# A nanobody against a fungal profilin

The target is a profilin from the fungal order Sordariales, possibly a single domain of it, and the binder is a nanobody of 123 residues.

Target sequence: MAYAKSFSARYADEKTILDQLNKIFPMSTGVAIIYQRGRFICSTPRELTREESSAIKAAIKANHYDDDGL

Starting nanobody: QVQLVESGGGLVQAGGSLRLSCAASGRTSSIRRMGWFRQAPGKERESVAAIRWSDGSTHYADSVKGRFTISRDNSKNTVYLQMNSLKPEDTAVYYCAALARDPDTGVLYYNYWGQGTQVTVSS

Predicted complex (target, then binder):
Amino acid sequence: MAYAKSFSARYADEKTILDQLNKIFPMSTGVAIIYQRGRFICSTPRELTREESSAIKAAIKANHYDDDGL
Amino acid sequence: QVQLVESGGGLVQAGGSLRLSCAASGRTSSIRRMGWFRQAPGKERESVAAIRWSDGSTHYADSVKGRFTISRDNSKNTVYLQMNSLKPEDTAVYYCAALARDPDTGVLYYNYWGQGTQVTVSS
Repeated sequence: MAYAKSFSARYADEKTILDQLNKIFPMSTGVAIIYQRGRFICSTPRELTREESSAIKAAIKANHYDDDGL
Repeated sequence: QVQLVESGGGLVQAGGSLRLSCAASGRTSSIRRMGWFRQAPGKERESVAAIRWSDGSTHYADSVKGRFTISRDNSKNTVYLQMNSLKPEDTAVYYCAALARDPDTGVLYYNYWGQGTQVTVSS
């Protein structure tokens, strides 16, 4: 069974999202990511909690500032 | 694509050790995570160990913690599973798998699997 959550690709890279999903689901084969129409669509073996979704959004925000640096 | 070839399986007495290898070839730069899985006769395939490509962090199933160690040799695109203190219940076909991008669909998931290597632990 799979659940979906999407994130805008404008400010996110796939590595950041995958690193967060690997922390949440370190050995699950139920993690998948696809890029479509400017978004990363993430499949997970269960629905992400509010805390988990917030952590992913925070990691995206932190990495965006670091990449842009300026 | 990515090809995975396991080796190192065999017959070993309980308490013994084996070292499995998984050699990756092809588009190995697309790999993000490697894992070892096993399937015993009549049982579902289960995860054993995983290693994240970005930072080398490792994770283990509770049943193998303290006995098995996953490691990686970046220069060889090879992942190892050191199995110590083997028990008869560790008897299974062991598969390595890679979480990598499928170039046809663009989906990043566990889409590459080795053929498996048999580990038999006799009592």

The site spans a helical face (Glu14, Lys15, Leu18, Asp19, Asn22), a loop (Pro26 to Thr29, and Val31) and a strand (Ala32 to Tyr35). All structures and binding effects described here come from computation, not measurement.

Residues are numbered sequentially, without an antibody numbering scheme. Each variant is built on the best design so far, called the current lead. The starting nanobody is the first lead, and it has no reliably modelled position on the target.

## 1. Binder position 108

Tyrosine in place of Leu108 puts a phenol ring in CDR3, where the leucine has no known partner. With this substitution, binding is predicted to weaken. The variant also lacks a dependable pose, so contacts cannot explain the loss.

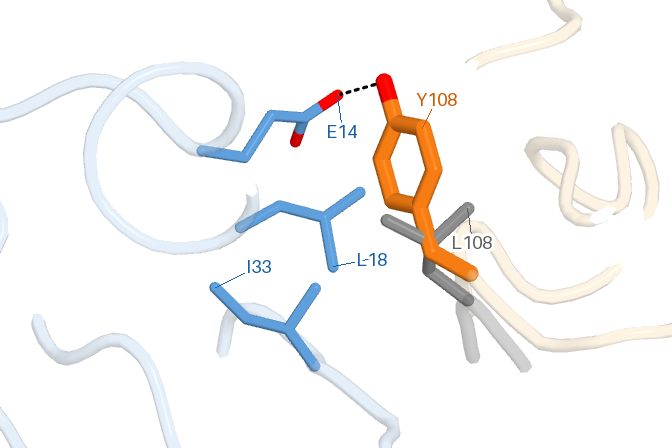
Tyrosine in place of Leu108, with the old side chain gray, the new one orange, and target Glu14, Leu18 and Ile33 blue. In every panel, a dashed line is a polar contact in that particular model; the text counts only contacts that most of the models share.

## 2. Binder positions 54 and 106

Alanine in place of Ser54 removes a CDR2 hydroxyl, and leucine in place of Gly106 adds bulk to CDR3. Neither original residue has an established contact. The pair underperforms the current lead in prediction. The placement stays uncertain, and the two effects cannot be separated here.

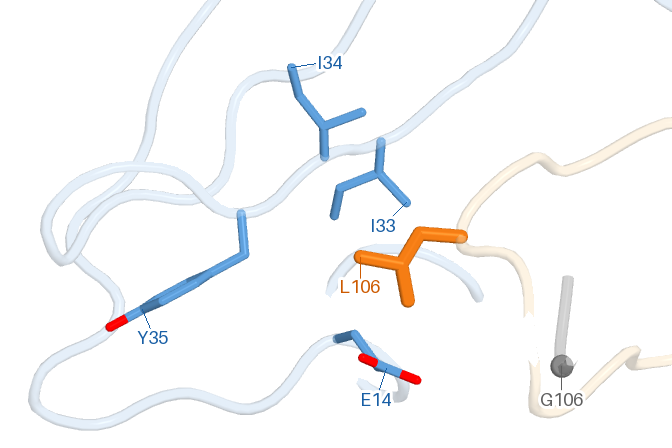
Leucine in place of Gly106, with target Glu14, Ile33, Ile34 and Tyr35, and the old binder overlaid on the new pose.

## 3. Binder position 101

Proline in place of Arg101 removes a CDR3 charge whose partner, if any, is unknown. With proline installed, the nanobody is expected to be an inferior binder. No trustworthy interface emerges, and either the lost charge or proline's constraint on the backbone could be responsible.

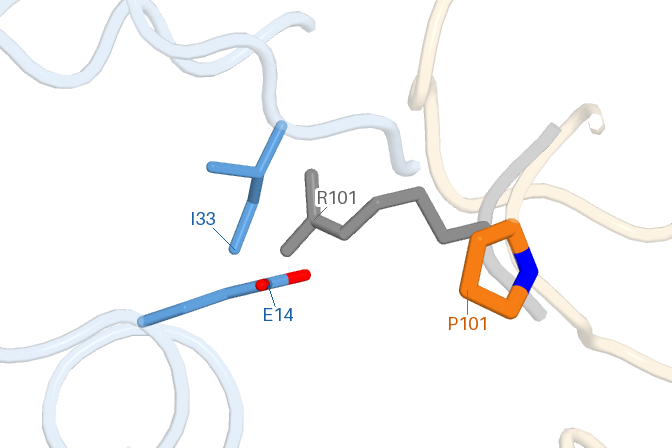
Proline in place of Arg101, with target Glu14 and Ile33.

## 4. Binder position 59

Valine in place of His59 exchanges a polar CDR2 ring, so far without defined contacts, for a small branched hydrocarbon. Relative to the current lead, this makes a poorer predicted binder. Its position on the target is too doubtful to suggest why.

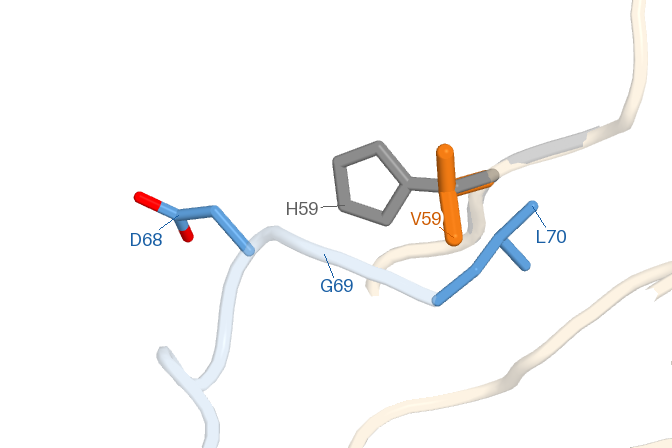
Valine in place of His59, with target Asp68, Gly69 and Leu70, and the old binder overlaid on the new pose.

## 5. Binder positions 105 and 109

Arginine in place of Thr105 and leucine in place of Tyr109 alter two CDR3 residues with no assigned partners. Computed affinity turns out about the same, and the lead is kept. The pose remains unresolved. Each substitution may be neutral, or their effects may cancel.

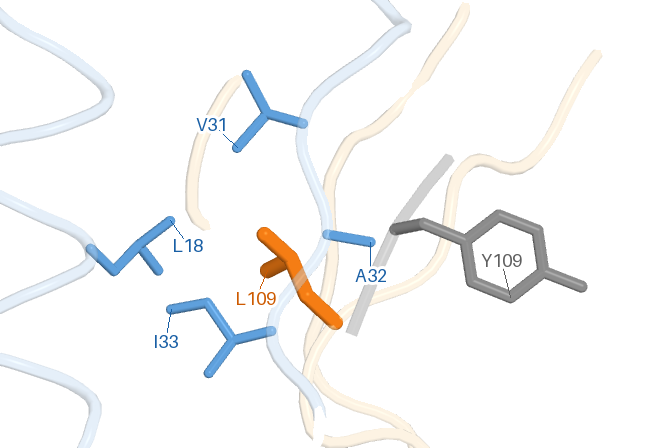
Leucine in place of Tyr109, with target Leu18, Val31, Ala32 and Ile33.

## 6. Binder position 107

Phenylalanine in place of Val107 enlarges a nonpolar CDR3 residue whose contacts are undetermined. When it is introduced, modelled binding weakens. The added hydrophobic surface does not settle the nanobody on the target, and no specific cause is apparent.

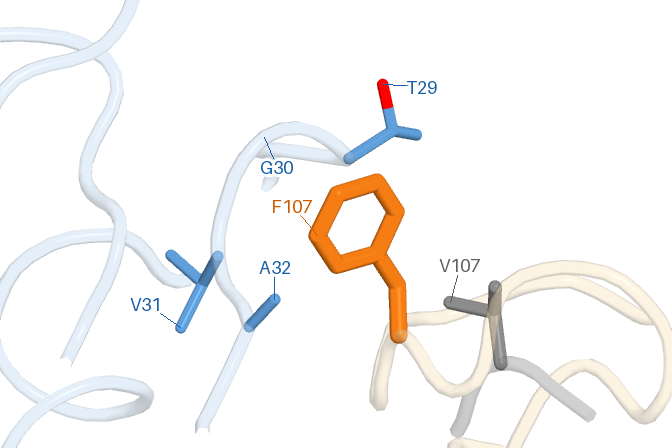
Phenylalanine in place of Val107, with target Thr29, Gly30, Val31 and Ala32, and the old binder overlaid on the new pose.

## 7. Binder positions 52 and 101

Aspartate in place of Arg52 (CDR2) accompanies asparagine in place of Arg101 (CDR3). Neither arginine has a reliable partner in the lead. This variant is predicted to fall short of the current lead, again without a settled pose. The shift toward negative charge may suit the site's acidic residues poorly, though neither substitution can be singled out.

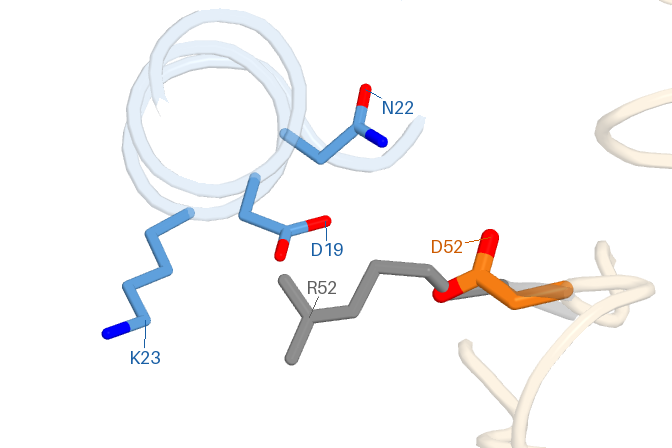
Aspartate in place of Arg52, with target Asp19, Asn22 and Lys23.

## 8. Binder position 108

Glutamate in place of Leu108 brings a charge to CDR3, where the leucine's contacts are still unknown. The result is an inferior binder in the model, with no dependable placement. Since tyrosine also fares worse, this position may prefer a purely aliphatic side chain.

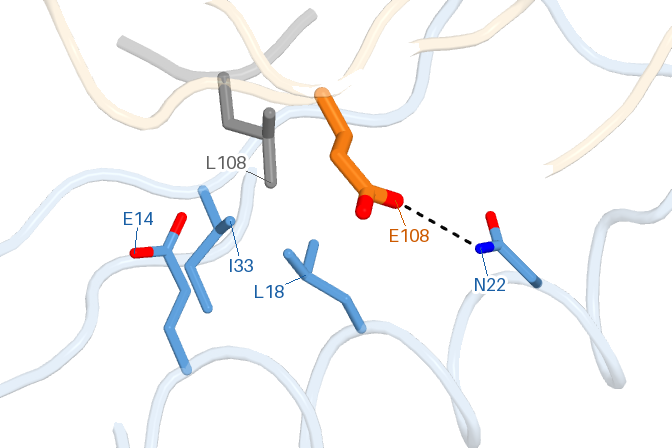
Glutamate in place of Leu108, with target Glu14, Leu18, Asn22 and Ile33.

## 9. Binder position 106

Leucine in place of Gly106, which has no established contact, now appears alone. It makes the nanobody a poorer predicted binder than the current lead, and the pose stays uncertain. The leucine is thus unfavorable even without the Ala54 of variant 2.

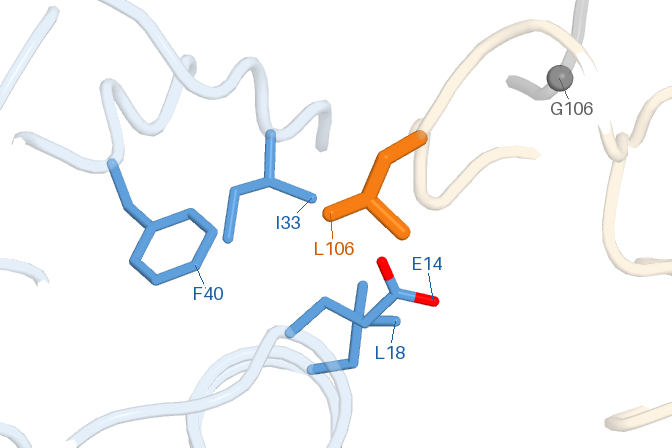
Leucine in place of Gly106, with target Glu14, Leu18, Ile33 and Phe40, and the old binder overlaid on the new pose.

## 10. Binder positions 33 and 105

Serine in place of Arg33 shortens a CDR1 side chain, while leucine in place of Thr105 makes CDR3 more hydrophobic. Neither old residue has a known partner. Predicted affinity comes out lower. With the interface still undefined, the loss cannot be assigned to either substitution.

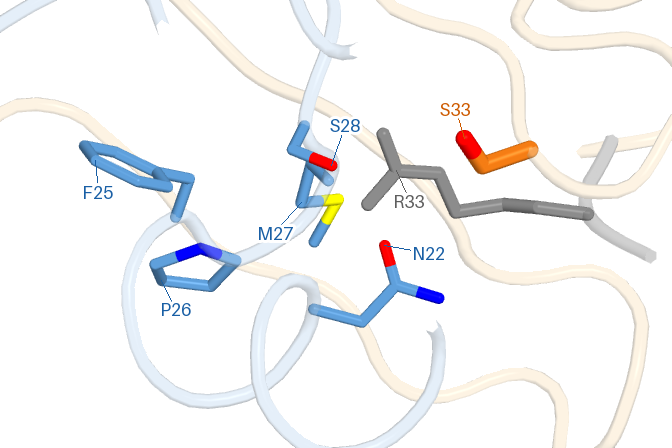
Serine in place of Arg33, with target Asn22, Phe25, Pro26, Met27 and Ser28.

## 11. Binder position 106

Aspartate in place of Gly106 adds a short acidic side chain at a CDR3 position without defined contacts. Binding is expected to weaken, and no reliable pose results. Because nonpolar and charged replacements both lose ground, the loop may need glycine's backbone freedom or small size.

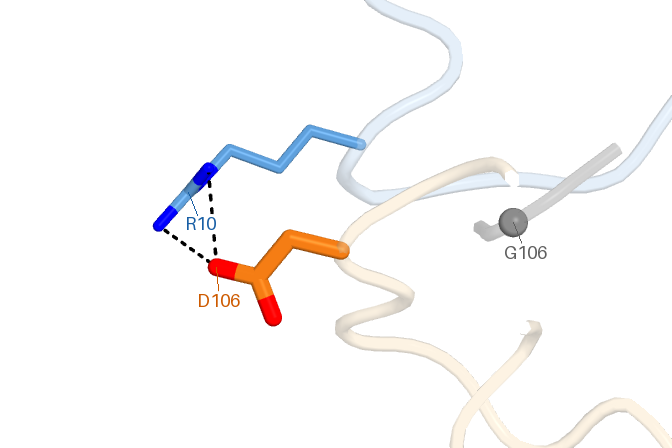
Aspartate in place of Gly106, with target Arg10, and the old binder overlaid on the new pose.

## 12. Binder position 33

Threonine in place of Arg33 puts a short, branched, neutral residue in CDR1, where the arginine has no assigned partner. The variant outperforms the current lead in prediction and replaces it.

The nanobody now has a definable interface, yet Thr33 makes no consistent contact with the target, so the benefit is probably indirect. Removing a long, charged side chain may let neighboring residues approach. Serine removes it too, but variant 10 may suffer from its Leu105 or from lacking threonine's branch.

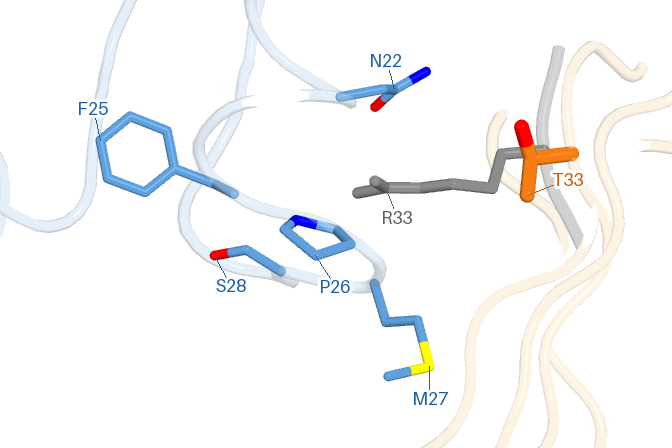
Threonine in place of Arg33, with target Asn22, Phe25, Pro26, Met27 and Ser28.

## 13. Binder position 109

Methionine in place of Tyr109 changes a CDR3 residue that, in the Thr33 lead, rests against Ala32 of the target strand. With methionine installed, the nanobody is predicted to be a far superior binder, and it becomes the current lead.

Met109 also lies against Ala32, while binder Val107 loses its contact with target Ile34. These contacts do not account for so large a gain. A flexible, unbranched side chain may fit over the small alanine more easily than a rigid ring. Leucine brings no evident gain in variant 5, though there it accompanies Arg105 and the original Arg33.

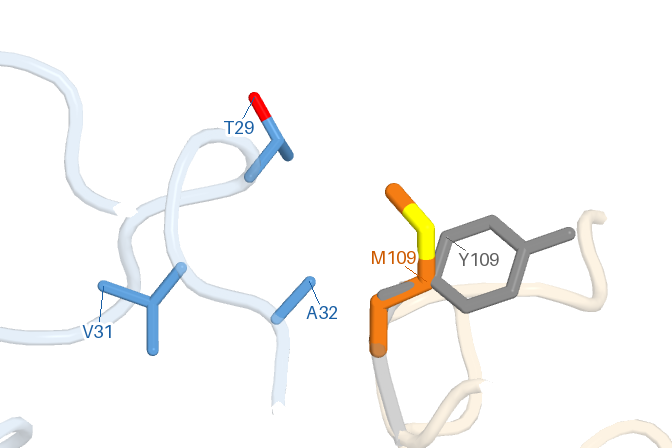
Methionine in place of Tyr109, with target Thr29, Val31 and Ala32.

## 14. Binder positions 52 and 99

Phenylalanine in place of Arg52 (CDR2) is combined with glutamate in place of Leu99 (CDR3). Both old residues engage the target helix, the arginine through a salt bridge to Asp19 and the leucine through nonpolar contact with Leu18. Relative to the current lead, the pair makes a far poorer predicted binder.

The variant no longer has a reliable pose. Phenylalanine cannot pair with a carboxylate, and glutamate would bring a charge against a hydrocarbon surface, where shedding water is costly. Either or both could explain the loss.

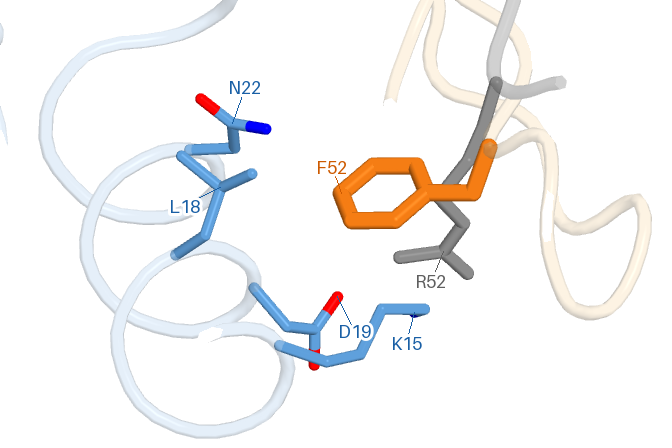
Phenylalanine in place of Arg52, with target Lys15, Leu18, Asp19 and Asn22.

## 15. Binder positions 52 and 110

Asparagine in place of Arg52 comes with tryptophan in place of Tyr110. The CDR2 arginine forms the salt bridge to target Asp19, and the CDR3 tyrosine lies along Met27, Ser28 and Thr29 of the target loop. Computed affinity turns out higher, and both substitutions are carried forward.

Asn52 keeps Asp19 as a partner through a hydrogen bond. Trp110 touches Met27 and Thr29 but not Ser28, and the binder's framework Phe37 gains contact with Met27. The larger indole may help enclose that methionine in a nonpolar cluster, although the gain can be credited only to the pair.

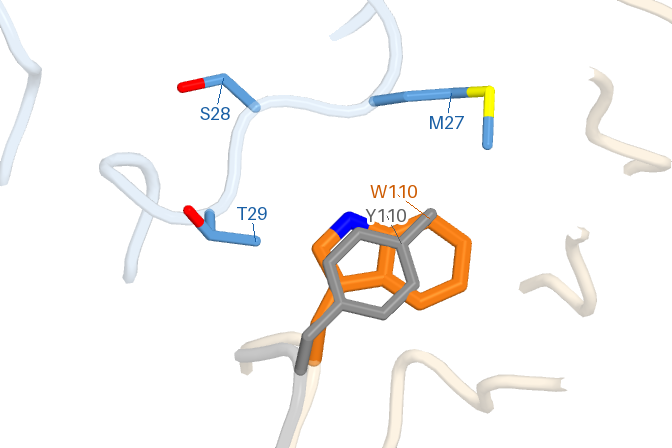
Tryptophan in place of Tyr110, with target Met27, Ser28 and Thr29.

## 16. Binder position 52

Tyrosine in place of Asn52 replaces the CDR2 amide that hydrogen-bonds to target Asp19. Binding is predicted to stay about the same, and the lead retains asparagine.

Tyr52 leans on target Asn22 instead, and the salt bridge between binder Arg32 and target Glu14 disappears. The new packing may offset the lost polar contacts. Tolerance of a ring here also points toward Glu99 as the larger problem in variant 14, though the backgrounds differ.

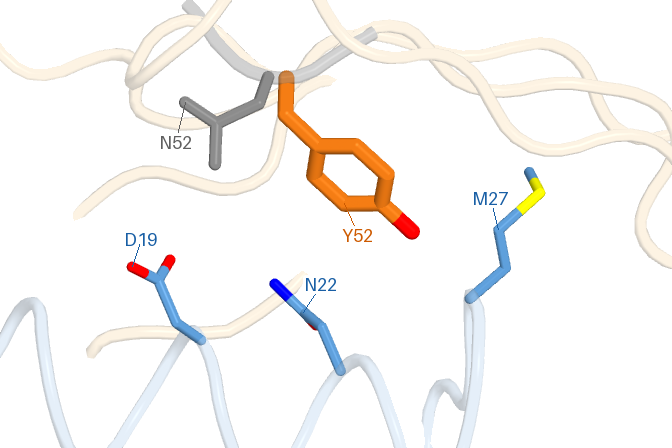
Tyrosine in place of Asn52, with target Asp19, Asn22 and Met27.

## The resulting design

The best design is variant 15, carrying Thr33, Asn52, Met109 and Trp110. It is predicted to bind far better than the starting nanobody, with a confidently modelled interface.

Final sequence: QVQLVESGGGLVQAGGSLRLSCAASGRTSSIRTMGWFRQAPGKERESVAAINWSDGSTHYADSVKGRFTISRDNSKNTVYLQMNSLKPEDTAVYYCAALARDPDTGVLMWNYWGQGTQVTVSS

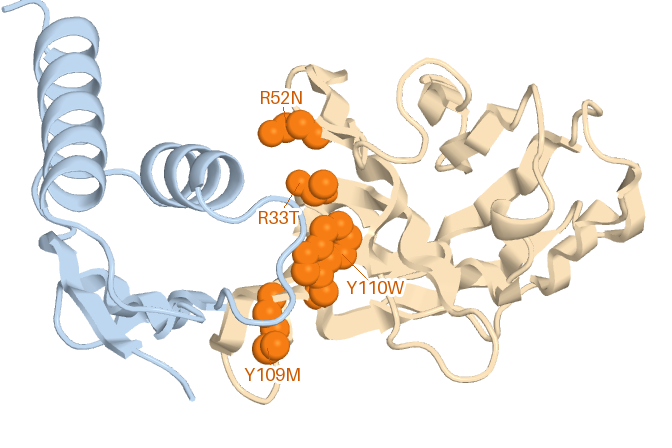
The final complex, with the target pale blue, the binder pale orange, and side chains that differ from the start as orange spheres.

## What the target wants from a binder

At the target loop, the predictions favor broad, largely nonpolar cover. Met27 is surrounded by binder Phe37, Ser47, Ala50, His59 and Trp110. His59 also touches Pro26, while Phe37, Trp110 and Trp113 meet Thr29, so the framework shares the work with the CDRs.

Along the target strand, they favor aliphatic side chains. Binder Met109 covers Ala32, and Leu108 lies against Ile33 and Glu14 while forming a backbone-to-backbone hydrogen bond with Ile33.

On the target helix, they favor positive charge near Glu14, supplied by binder Arg32 and Arg101, and nonpolar contact with Leu18, supplied by Leu99 and Arg32. Position 52 is more permissive, since asparagine bonded to Asp19 and tyrosine against Asn22 serve about equally. Binder Asp55 sits near the like-charged Asp19, a possible liability that remains untested.

The predictions also favor threonine over arginine at binder position 33, and keeping Gly106. They disfavor proline at 101, valine at 59, phenylalanine at 107, and tyrosine or glutamate at 108, although these comparisons lack reliable poses. Acidic residues at 52 and 99, facing the helix, also look best avoided, though each appears only alongside another substitution.